# Antibody Fv variants against glutathione peroxidase

This site on glutathione peroxidase poses a mixed chemical problem. It is built mostly from loops, in which aromatic rings lie close to glycines and a cluster of aspartates. A binder has to cover nonpolar surface while giving partners to the polar groups it takes out of water. Every structure and binding outcome here is computed, not measured.

Target sequence: MKSLALAFALCLGAAPALAESAYDFSFEKLEGGELPLAAYKGKVLVVVNTASFCGFTDQYKGMVKLWDAYKDKGVIVIGVPSDDFDQEPGSNAEIKEFCELTYGVDFPMAGKTHVIGKDAHPFYKWAATSFGEDQVPSWNFHKYLIGQDGQIVDSYSAFTGPTGLSGAIDKLLAAPKS

Starting Fv: VH: QVQLQESGPGLVKPSETLSLTCTVSGFSLKAQTLHWVRQAPGKGLEWLGVIEGLLLTLYNTPFTSRLTISVDTSKNQFSLKLSSVTAADTAVYYCARLGNHGREHWGQGTLVTVSS VL: EIVLTQSPDFQSVTPKEKVTITCRASQSVLFALHWYQQKPDQSPKLLIKHAKTLVSGIPSRFSGSGSGTDFTLTINSLEAEDAATYYCQQRFGGPVTFGQGTKLEIK

In silico complex, binder last:
């Protein structure tokens, strides 16, 4: 009786541990298949929720510039399309066409993903609990900067263009090895 | 119930500032695209501007020097100010939420006449 | 600026006939094109969203087609109540624009 109850309570009390880092999460790719962030372990991540029909959508140009400047320096730019702010009505195929033809995007892109609310992707739920509920996306083109340990270093609203992160990225890349 | 309602003076003198307020109910002003549109008598619809996510204002090009859109979240209001008005600014003014998932709502419109 | 040009500006039509209104964009707006109906002294009413999607509560005689730069609103079997002015609108992400309008009258 007590041993069975204790074992059952330990099983319930041993619920899966919370994710420890950004690298524990996976998105679906925009073109299909899996986009596991574990593939980028040890790299700086810039994760940006995007939309095709937004006043800030020209920030795709800045994301491409950031990607081109840093892709060989251990930095991964990741676009996460979302319709949570009602400006991404297209399918993944339509989003892919838009990004490629209009902006020449060649950095990793997730498929359409929820970034806020109860249906938010596990990455965004983890970001909310680990970095702050007041730092969740308030609009399109919100940016999370993730250090080489997989922890969120900072977040930026749409007012900060992607190349505005260069100073913080350079600081992370210059940090001593541990 | 979602509702938008325009309010402000129906008569404005030339060279003065036209001020309108849109009072909303049934939704939060956060995370919205909130628009002003006008229509001169007998003319087509003319988009004036938007505030997106409380972060970005975009104005129709002819109005960039005269138009201000602002939000007061404590009063559930967003506003339009149009400076240096002329008779050409006489129109019915609409406020609207223009969503992509059927969350589209228009005010009833308010006529503003610019006359001495 | 994305200019939307409608055709025709005006059309006098007989009930039960098919009506076609076109909208041409000065550059691609993909599917970010919407159609509105406006009757005298009323706010605009959304009919078709995203080029082709009929809004809930709009009669099935209305349909939309096109993508990119060329769009069409079709009214199959016109009803007397369809006498109105029709506008296309693009919301591609920058400044919003409307077409100049197409006025339909009943003969």
């Amino acid at each position: 009786m007590k041993s069975l109850a204790l074992a059952f309570a330990l099983c319930l009390g041993a619920a899966p541990a919370l994710a420890e880092s950004a690298y524990d999460f996976s998105f679906e790719k925009l073109e299909g298949g899996e986009l596991p962030l574990a593939a980028y372990k040890g790299k700086v991540l810039v994760v940006v929720n995007t939309a095709s029909f937004c006043g800030f959508t020209d920030q795709y140009k800045g994301m491409v510039k950031l990607w081109d400047a840093y892709k060989d320096k251990g930095v991964i730019v990741i676009g996460v399309p979302s319709d949570d702010f009602d400006q991404e009505p297209g399918s993944n195929a339509e989003i892919k066409e838009f990004c490629e033809l209009t902006y020449g995007v060649d950095f990793p892109m997730a498929g359409k993903t929820h970034v806020i609310g109860k249906d938010a992707h596990p990455f965004y739920k983890w970001a909310a609990t680990s970095f702050g509920e007041d730092q969740v996306p308030s609009w399109n083109f919100h940016k999370y900067l993730i250090g080489q340990d997989g922890q969120i270093v900072d977040s930026y609203s749409a007012f900060t263009g992607p190349t505005g992160l260069s100073g913080a990225i350079d600081k992370l890349l210059a940090a001593p090895k541990s | 119930q979602v509702q938008l309602q325009e309010s402000g003076p129906g008569l404005v003198k030339p060279s003065e500032t036209l001020s309108l307020t849109c009072t909303v109910s049934g939704f939060s002003l956060k995370a919205q695209t909130l628009h002003w549109v006008r229509q001169a008598p007998g003319k087509g619809l003319e988009w004036l501007g938007v505030i997106e996510g409380l972060l970005l204002t975009l104005y129709n090009t002819p109005f960039t020097s005269r138009l201000t859109i602002s939000v007061d979240t404590s009063k559930n209001q967003f506003s339009l100010k149009l400076s240096s008005v002329t008779a050409a600014d006489t129109a019915v003014y609409y406020c609207a939420r223009l969503g992509n998932h059927g969350r589209e709502h228009w005010g009833q419109g308010t006529l503003v006449t610019v006359s001495s | 600026e994305i200019v939307l040009t409608q055709s025709p500006d005006f059309q006098s039509v007989t009930p039960k006939e098919k009506v076609t209104i076109t909208c041409r964009a000065s550059q691609s707006v993909l599917f970010a094109l919407h159609w509105y109906q406006q009757k005298p002294d009323q706010s605009p009413k959304l009919l078709i969203k995203h080029a082709k999607t009929l809004v809930s509560g709009i009669p099935s005689r209305f349909s939309g087609s096109g993508s990119g730069t060329d769009f069409t609103l079709t009214i199959n079997s016109l009803e007397a109540e369809d006498a109105a002015t029709y506008y296309c609108q693009q919301r591609f992400g920058g400044p919003v624009t409307f077409g100049q309008g197409t006025k339909l009258e009943i003969k």

Numbering is sequential along each chain and follows no antibody scheme. Each mutant is made from and compared with the reference, the best design so far, beginning with the starting Fv.

## 1. Light-chain p.His50Trp

Light-chain His50, in CDR-L2, rests against target Pro89. Under p.His50Trp, predicted affinity for the target goes up sharply, and the mutant becomes the reference.

Tryptophan keeps the Pro89 contact and also reaches target Phe53, so its larger ring probably bridges these nonpolar surfaces. Elsewhere, heavy-chain Leu55 meets target Ser157, while CDR-H3 gives up some hydrogen bonding to target Asp83 and Asp86.

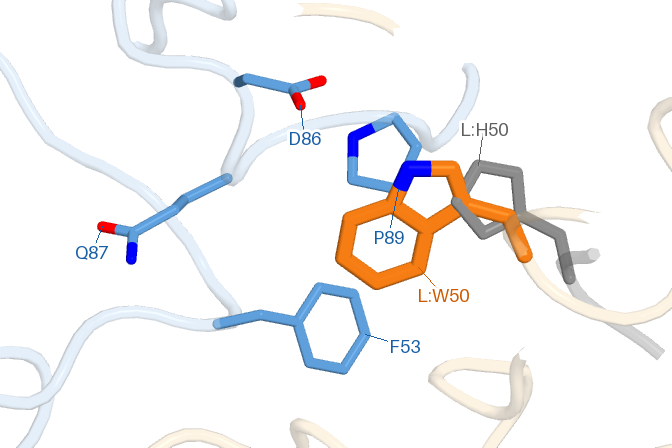
Light-chain p.His50Trp, with the old side chain gray, the new one orange, and target Phe53, Asp86, Gln87 and Pro89 blue. Only one of the repeated predictions is pictured each time, with dashes for its possible hydrogen bonds; some don't hold up in repeat predictions, and the text doesn't count them.

## 2. Heavy-chain p.Leu58Ile / light-chain p.Leu30Val

Heavy-chain Leu58, in CDR-H2, grazes target Gly55, and light-chain Leu30, in CDR-L1, lies against target Phe53 and Phe98. For binding to the target, the pair is predicted to be beneficial, and both edits are carried forward.

Ile58 remains marginal to the interface. Val30 keeps only Phe53, while light-chain Phe92 picks up target Phe98 and heavy-chain His101 hydrogen-bonds to the backbone of target Asp83. The β-branched side chains may settle their loops, but neither edit can be credited alone.

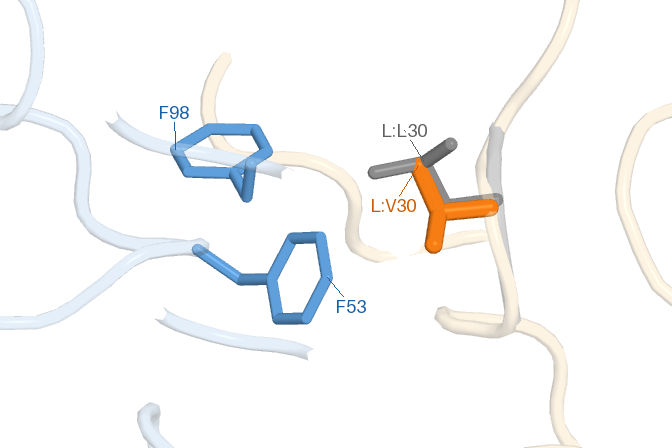
Light-chain p.Leu30Val with target Phe53 and Phe98.

## 3. Heavy-chain p.Ala31Gly / light-chain p.Trp50His

Heavy-chain Ala31, in CDR-H1, touches target Phe85, and light-chain Trp50 now covers target Phe53, Gln87 and Pro89. Set against the reference, the mutant is predicted to bind far more weakly and is dropped.

It cannot be placed reliably on the target. Both edits remove nonpolar surface, a plausible cause, though this mutant does not separate their effects.

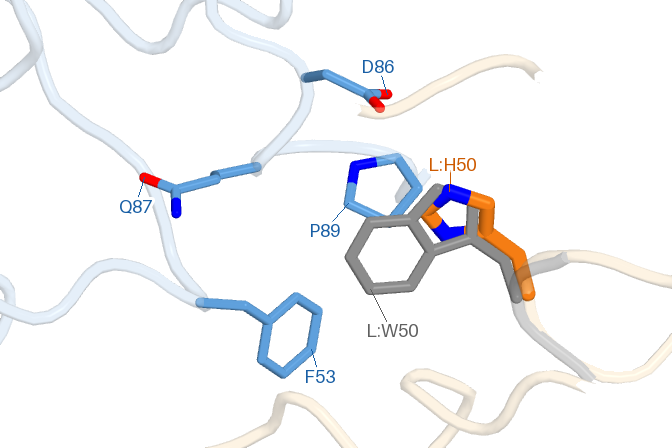
Light-chain p.Trp50His, laid onto the earlier design's pose, with target Phe53, Asp86, Gln87 and Pro89.

## 4. Light-chain p.Val29Tyr

Light-chain Val29, in CDR-L1, makes only glancing contact with target Phe53. Modelled binding after p.Val29Tyr deteriorates greatly, so valine stays.

No dependable complex emerges. Valine may support the loop from within, where a bulky tyrosine could displace the neighbors that cover Phe53.

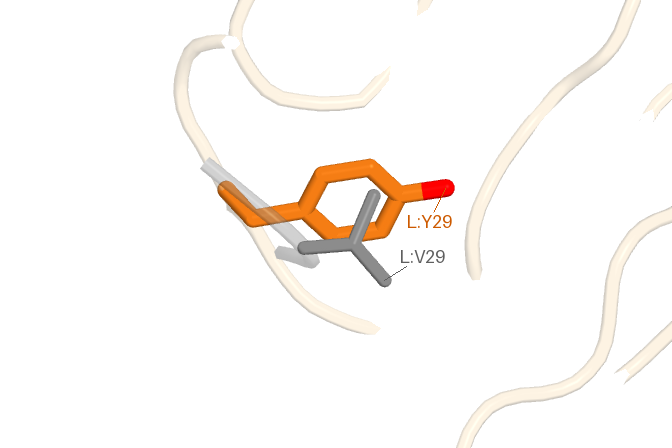
Light-chain p.Val29Tyr, with no target residue near enough to draw.

## 5. Heavy-chain p.His101Tyr

Heavy-chain His101, in CDR-H3, hydrogen-bonds to the backbone of target Asp83. It also lies against target Asp86 and bonds to it through its own backbone. For the p.His101Tyr mutant, computed affinity declines steeply, and the reference stands.

Tyrosine loses those hydrogen bonds and only brushes Asp86. Light-chain Trp50 also leaves target Gln87, although heavy-chain Ala31 gains target Trp139. The larger ring probably fits poorly against this acidic loop.

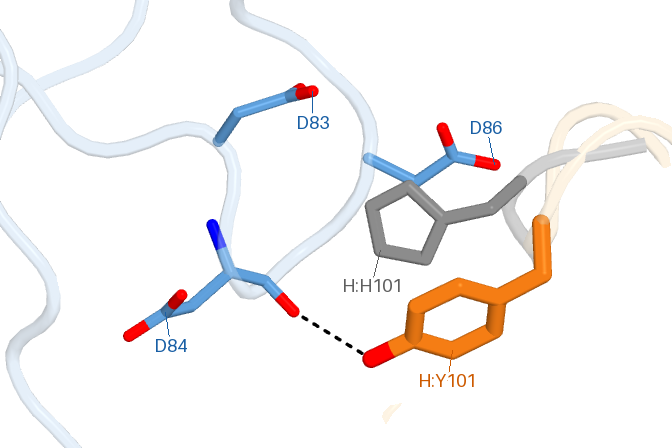
Heavy-chain p.His101Tyr with target Asp83, Asp84 and Asp86.

## 6. Heavy-chain p.Ile58Gln

Heavy-chain Ile58 sits at the edge of the interface, just reaching target Gly55. Here p.Ile58Gln lowers predicted binding by a wide margin and is not kept.

Glutamine touches Gly55 just as lightly. Again light-chain Trp50 loses target Gln87 and heavy-chain Ala31 gains target Trp139, but these shifts hardly explain so large a loss. A nonpolar residue such as leucine or isoleucine may help hold CDR-H2 in shape.

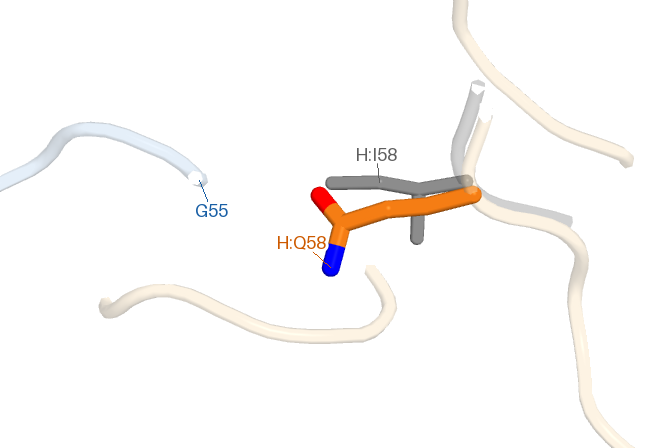
Heavy-chain p.Ile58Gln with target Gly55.

## 7. Light-chain p.Gly93Ile

Light-chain Gly93, in CDR-L3, skims target Phe53, Cys54 and Gly55. Under p.Gly93Ile, expected affinity goes down sharply, and glycine is retained.

The mutant's position on the target is uncertain. In the starting Fv, Gly93 comes close enough for a backbone-to-backbone hydrogen bond with target Gly55, which suggests little room for a branched side chain.

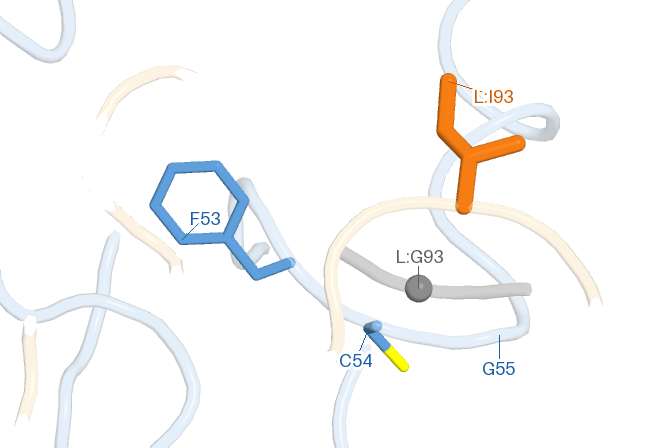
Light-chain p.Gly93Ile, laid onto the earlier design's pose, with target Phe53, Cys54 and Gly55.

## 8. Light-chain p.Trp50His

Light-chain Trp50, which spans target Phe53, Gln87 and Pro89, is now edited alone. For predicted binding, p.Trp50His is strongly detrimental, so tryptophan stays.

Histidine touches only Pro89, and heavy-chain His101 loses its hold on target Asp83 and Asp86. New heavy-chain contacts, from Ala31 and Leu55 to target Trp139 and from Asn100 to the Asp86 backbone, do not compensate. The smaller ring seems unable to span the patch.

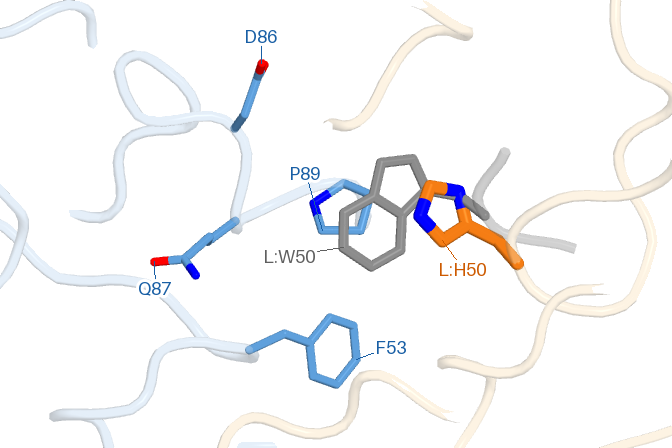
Light-chain p.Trp50His with target Phe53, Asp86, Gln87 and Pro89.

## 9. Heavy-chain p.Gln32Arg

Heavy-chain Gln32, in CDR-H1, has only slight contact with target Trp139. Compared with the reference, the p.Gln32Arg mutant is modelled as a far weaker binder and is set aside.

There is no trustworthy pose from which to read contacts. Arginine's length or charge may disturb the adjacent heavy-chain Ala31 and Thr33, which face target aromatic rings.

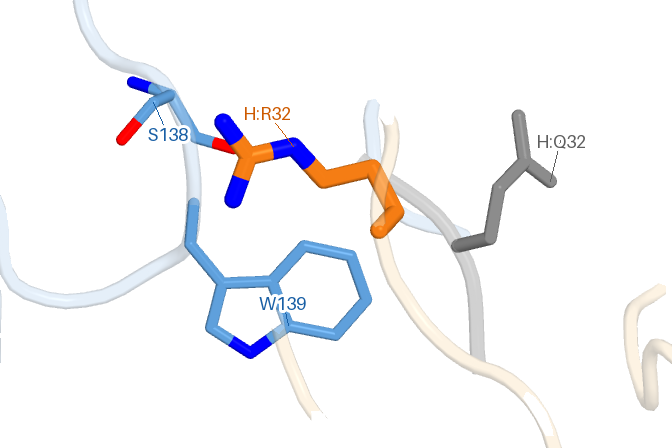
Heavy-chain p.Gln32Arg, laid onto the earlier design's pose, with target Ser138 and Trp139.

## 10. Light-chain p.Val96Ala

Light-chain Val96, in CDR-L3, has no consistent contact with the target. Predicted binding after p.Val96Ala improves, and this mutant becomes the reference.

Alanine makes no lasting contact either, so the interface does not explain the gain. A smaller side chain might ease the packing of CDR-L3 or the pairing of the two chains.

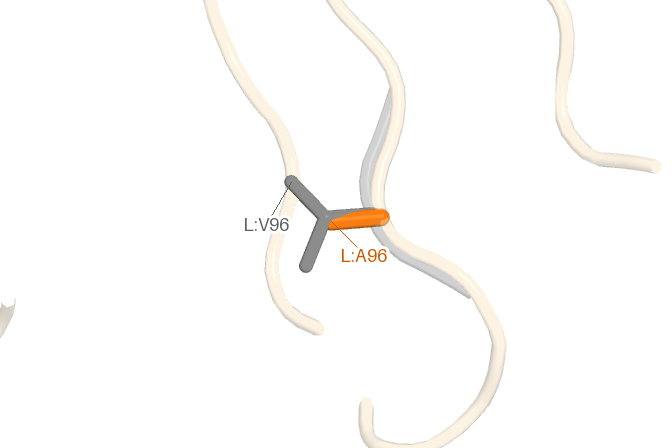
Light-chain p.Val96Ala, with no target residue near enough to draw.

## 11. Light-chain p.Trp50His

In the new reference, light-chain Trp50 still lies over target Phe53, Gln87 and Pro89. For the p.Trp50His mutant, computed affinity declines, and the edit is discarded.

Histidine again keeps only Pro89. This time no contacts change elsewhere, which may be why the loss is smaller than in mutant 8. It also suggests that tryptophan's own packing matters.

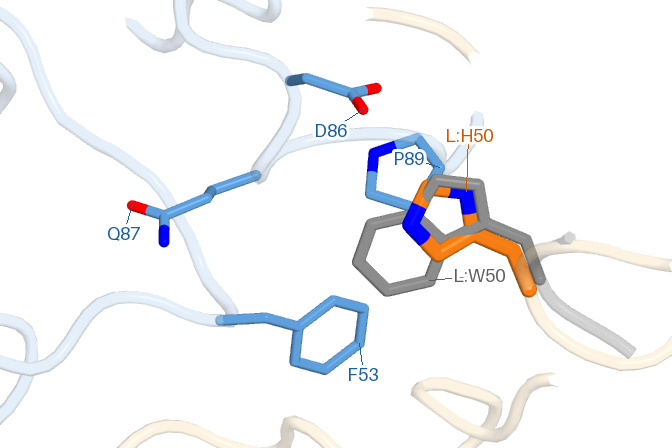
Light-chain p.Trp50His beside target Phe53, Asp86, Gln87 and Pro89.

## 12. Heavy-chain p.Glu52Asp/p.Leu56Val

In CDR-H2, heavy-chain Glu52 hydrogen-bonds to target Gln87 and the backbone of target Gly55, and leans on target Trp139. Heavy-chain Leu56 covers target Gly55 and Phe56. Here p.Glu52Asp/p.Leu56Val greatly lowers modelled binding, and neither edit is kept.

The prediction settles on no clear binding mode. Each edit preserves chemical character but shortens the side chain, so lost reach at either position could be responsible.

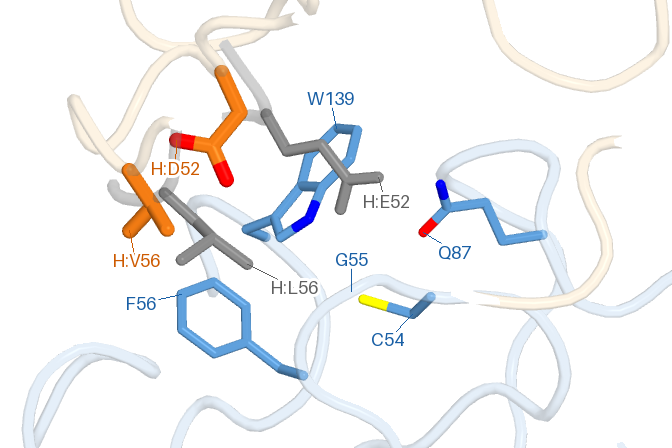
Heavy-chain p.Glu52Asp/p.Leu56Val, laid onto the earlier design's pose, with target Cys54, Gly55, Phe56, Gln87 and Trp139.

## 13. Heavy-chain p.His101Arg

Heavy-chain His101 nestles against target Asp83 and Asp86, with hydrogen bonds to both. Under p.His101Arg, predicted affinity goes down, and histidine remains.

Arginine keeps the Asp86 contacts and bonds to the backbones of target Asp83 and Asp84, but no longer packs against Asp83. It forms no salt bridge despite the nearby acids. Together with the tyrosine result, this suggests that compact fit matters more than added positive charge.

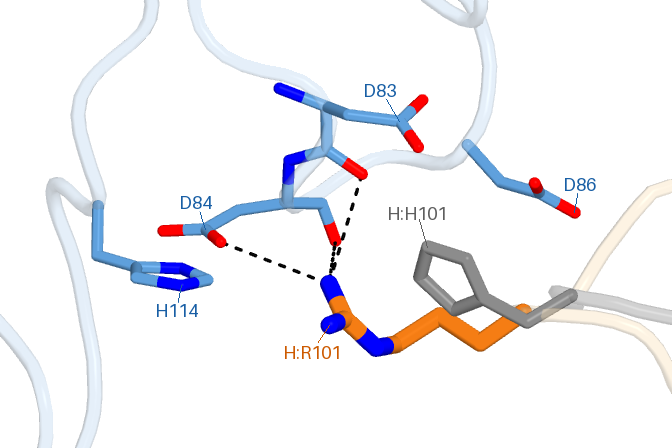
Heavy-chain p.His101Arg with target Asp83, Asp84, Asp86 and His114.

## 14. Heavy-chain p.Glu52Asp

Heavy-chain Glu52, which links target Gly55, Gln87 and Trp139, is now shortened alone. For binding to the target, p.Glu52Asp is predicted to be severely detrimental, so glutamate stays.

Again no reliable pose results. Aspartate has the same charge but one methylene fewer, and probably cannot reach the same hydrogen-bond partners. This edit could account for mutant 12 by itself, leaving the effect of heavy-chain p.Leu56Val unknown.

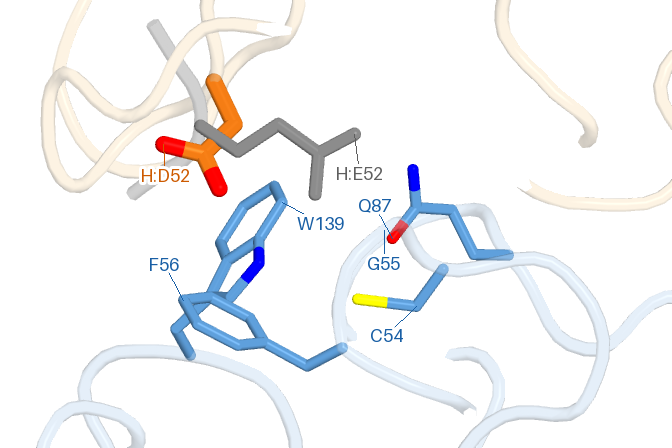
Heavy-chain p.Glu52Asp with target Cys54, Gly55, Phe56, Gln87 and Trp139.

## 15. Heavy-chain p.Ala31Ile

Heavy-chain Ala31 sits against target Phe85 and Trp139. Relative to the reference, the p.Ala31Ile mutant is expected to bind more weakly and is not carried forward.

Isoleucine keeps Phe85 but trades Trp139 for target Ile116. Its bulk may stop the loop from sitting as snugly against the rings.

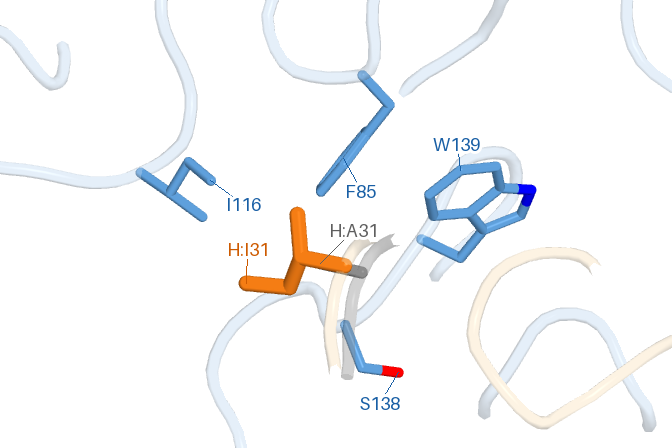
Heavy-chain p.Ala31Ile with target Phe85, Ile116, Ser138 and Trp139.

## The resulting design and the target's preferences

The best design overall is mutant 10, which carries heavy-chain p.Leu58Ile and light-chain p.Leu30Val/p.His50Trp/p.Val96Ala. It is predicted to bind far better than the starting Fv, and its interface is modelled with confidence.

Final Fv: VH: QVQLQESGPGLVKPSETLSLTCTVSGFSLKAQTLHWVRQAPGKGLEWLGVIEGLLLTIYNTPFTSRLTISVDTSKNQFSLKLSSVTAADTAVYYCARLGNHGREHWGQGTLVTVSS VL: EIVLTQSPDFQSVTPKEKVTITCRASQSVVFALHWYQQKPDQSPKLLIKWAKTLVSGIPSRFSGSGSGTDFTLTINSLEAEDAATYYCQQRFGGPATFGQGTKLEIK

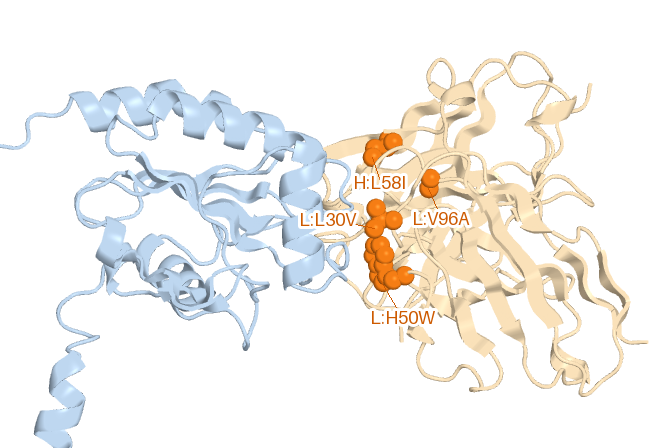
The whole final complex, with the target pale blue, the binder pale orange and the side chains that differ from the start as orange spheres.

The predictions favor broad nonpolar coverage of target Phe53 and Pro89. The clearest preference is for tryptophan over histidine at light-chain position 50, with light-chain Val30, Phe31, Ala32 and Phe92 also gathered around Phe53. On the heavy chain, Leu55 and Leu56 cover target Phe56, Thr33 meets target Trp139, and a small Ala31 fits against target Phe85 and Trp139.

At the polar contacts, the predictions favor exact reach and shape. Heavy-chain position 52 needs glutamate's length for target Gly55 and Gln87, and heavy-chain position 101 does best with a compact histidine against target Asp83 and Asp86. Beyond the main contacts, a nonpolar heavy-chain residue 58 and a small light-chain residue 96 are preferred.

The predictions argue against shrinking light-chain Trp50 or heavy-chain Glu52, and against enlarging heavy-chain Ala31 or His101. They also disfavor bulkier replacements for light-chain Val29, light-chain Gly93 and heavy-chain Gln32, where slight contact with the target does not appear to mean spare room.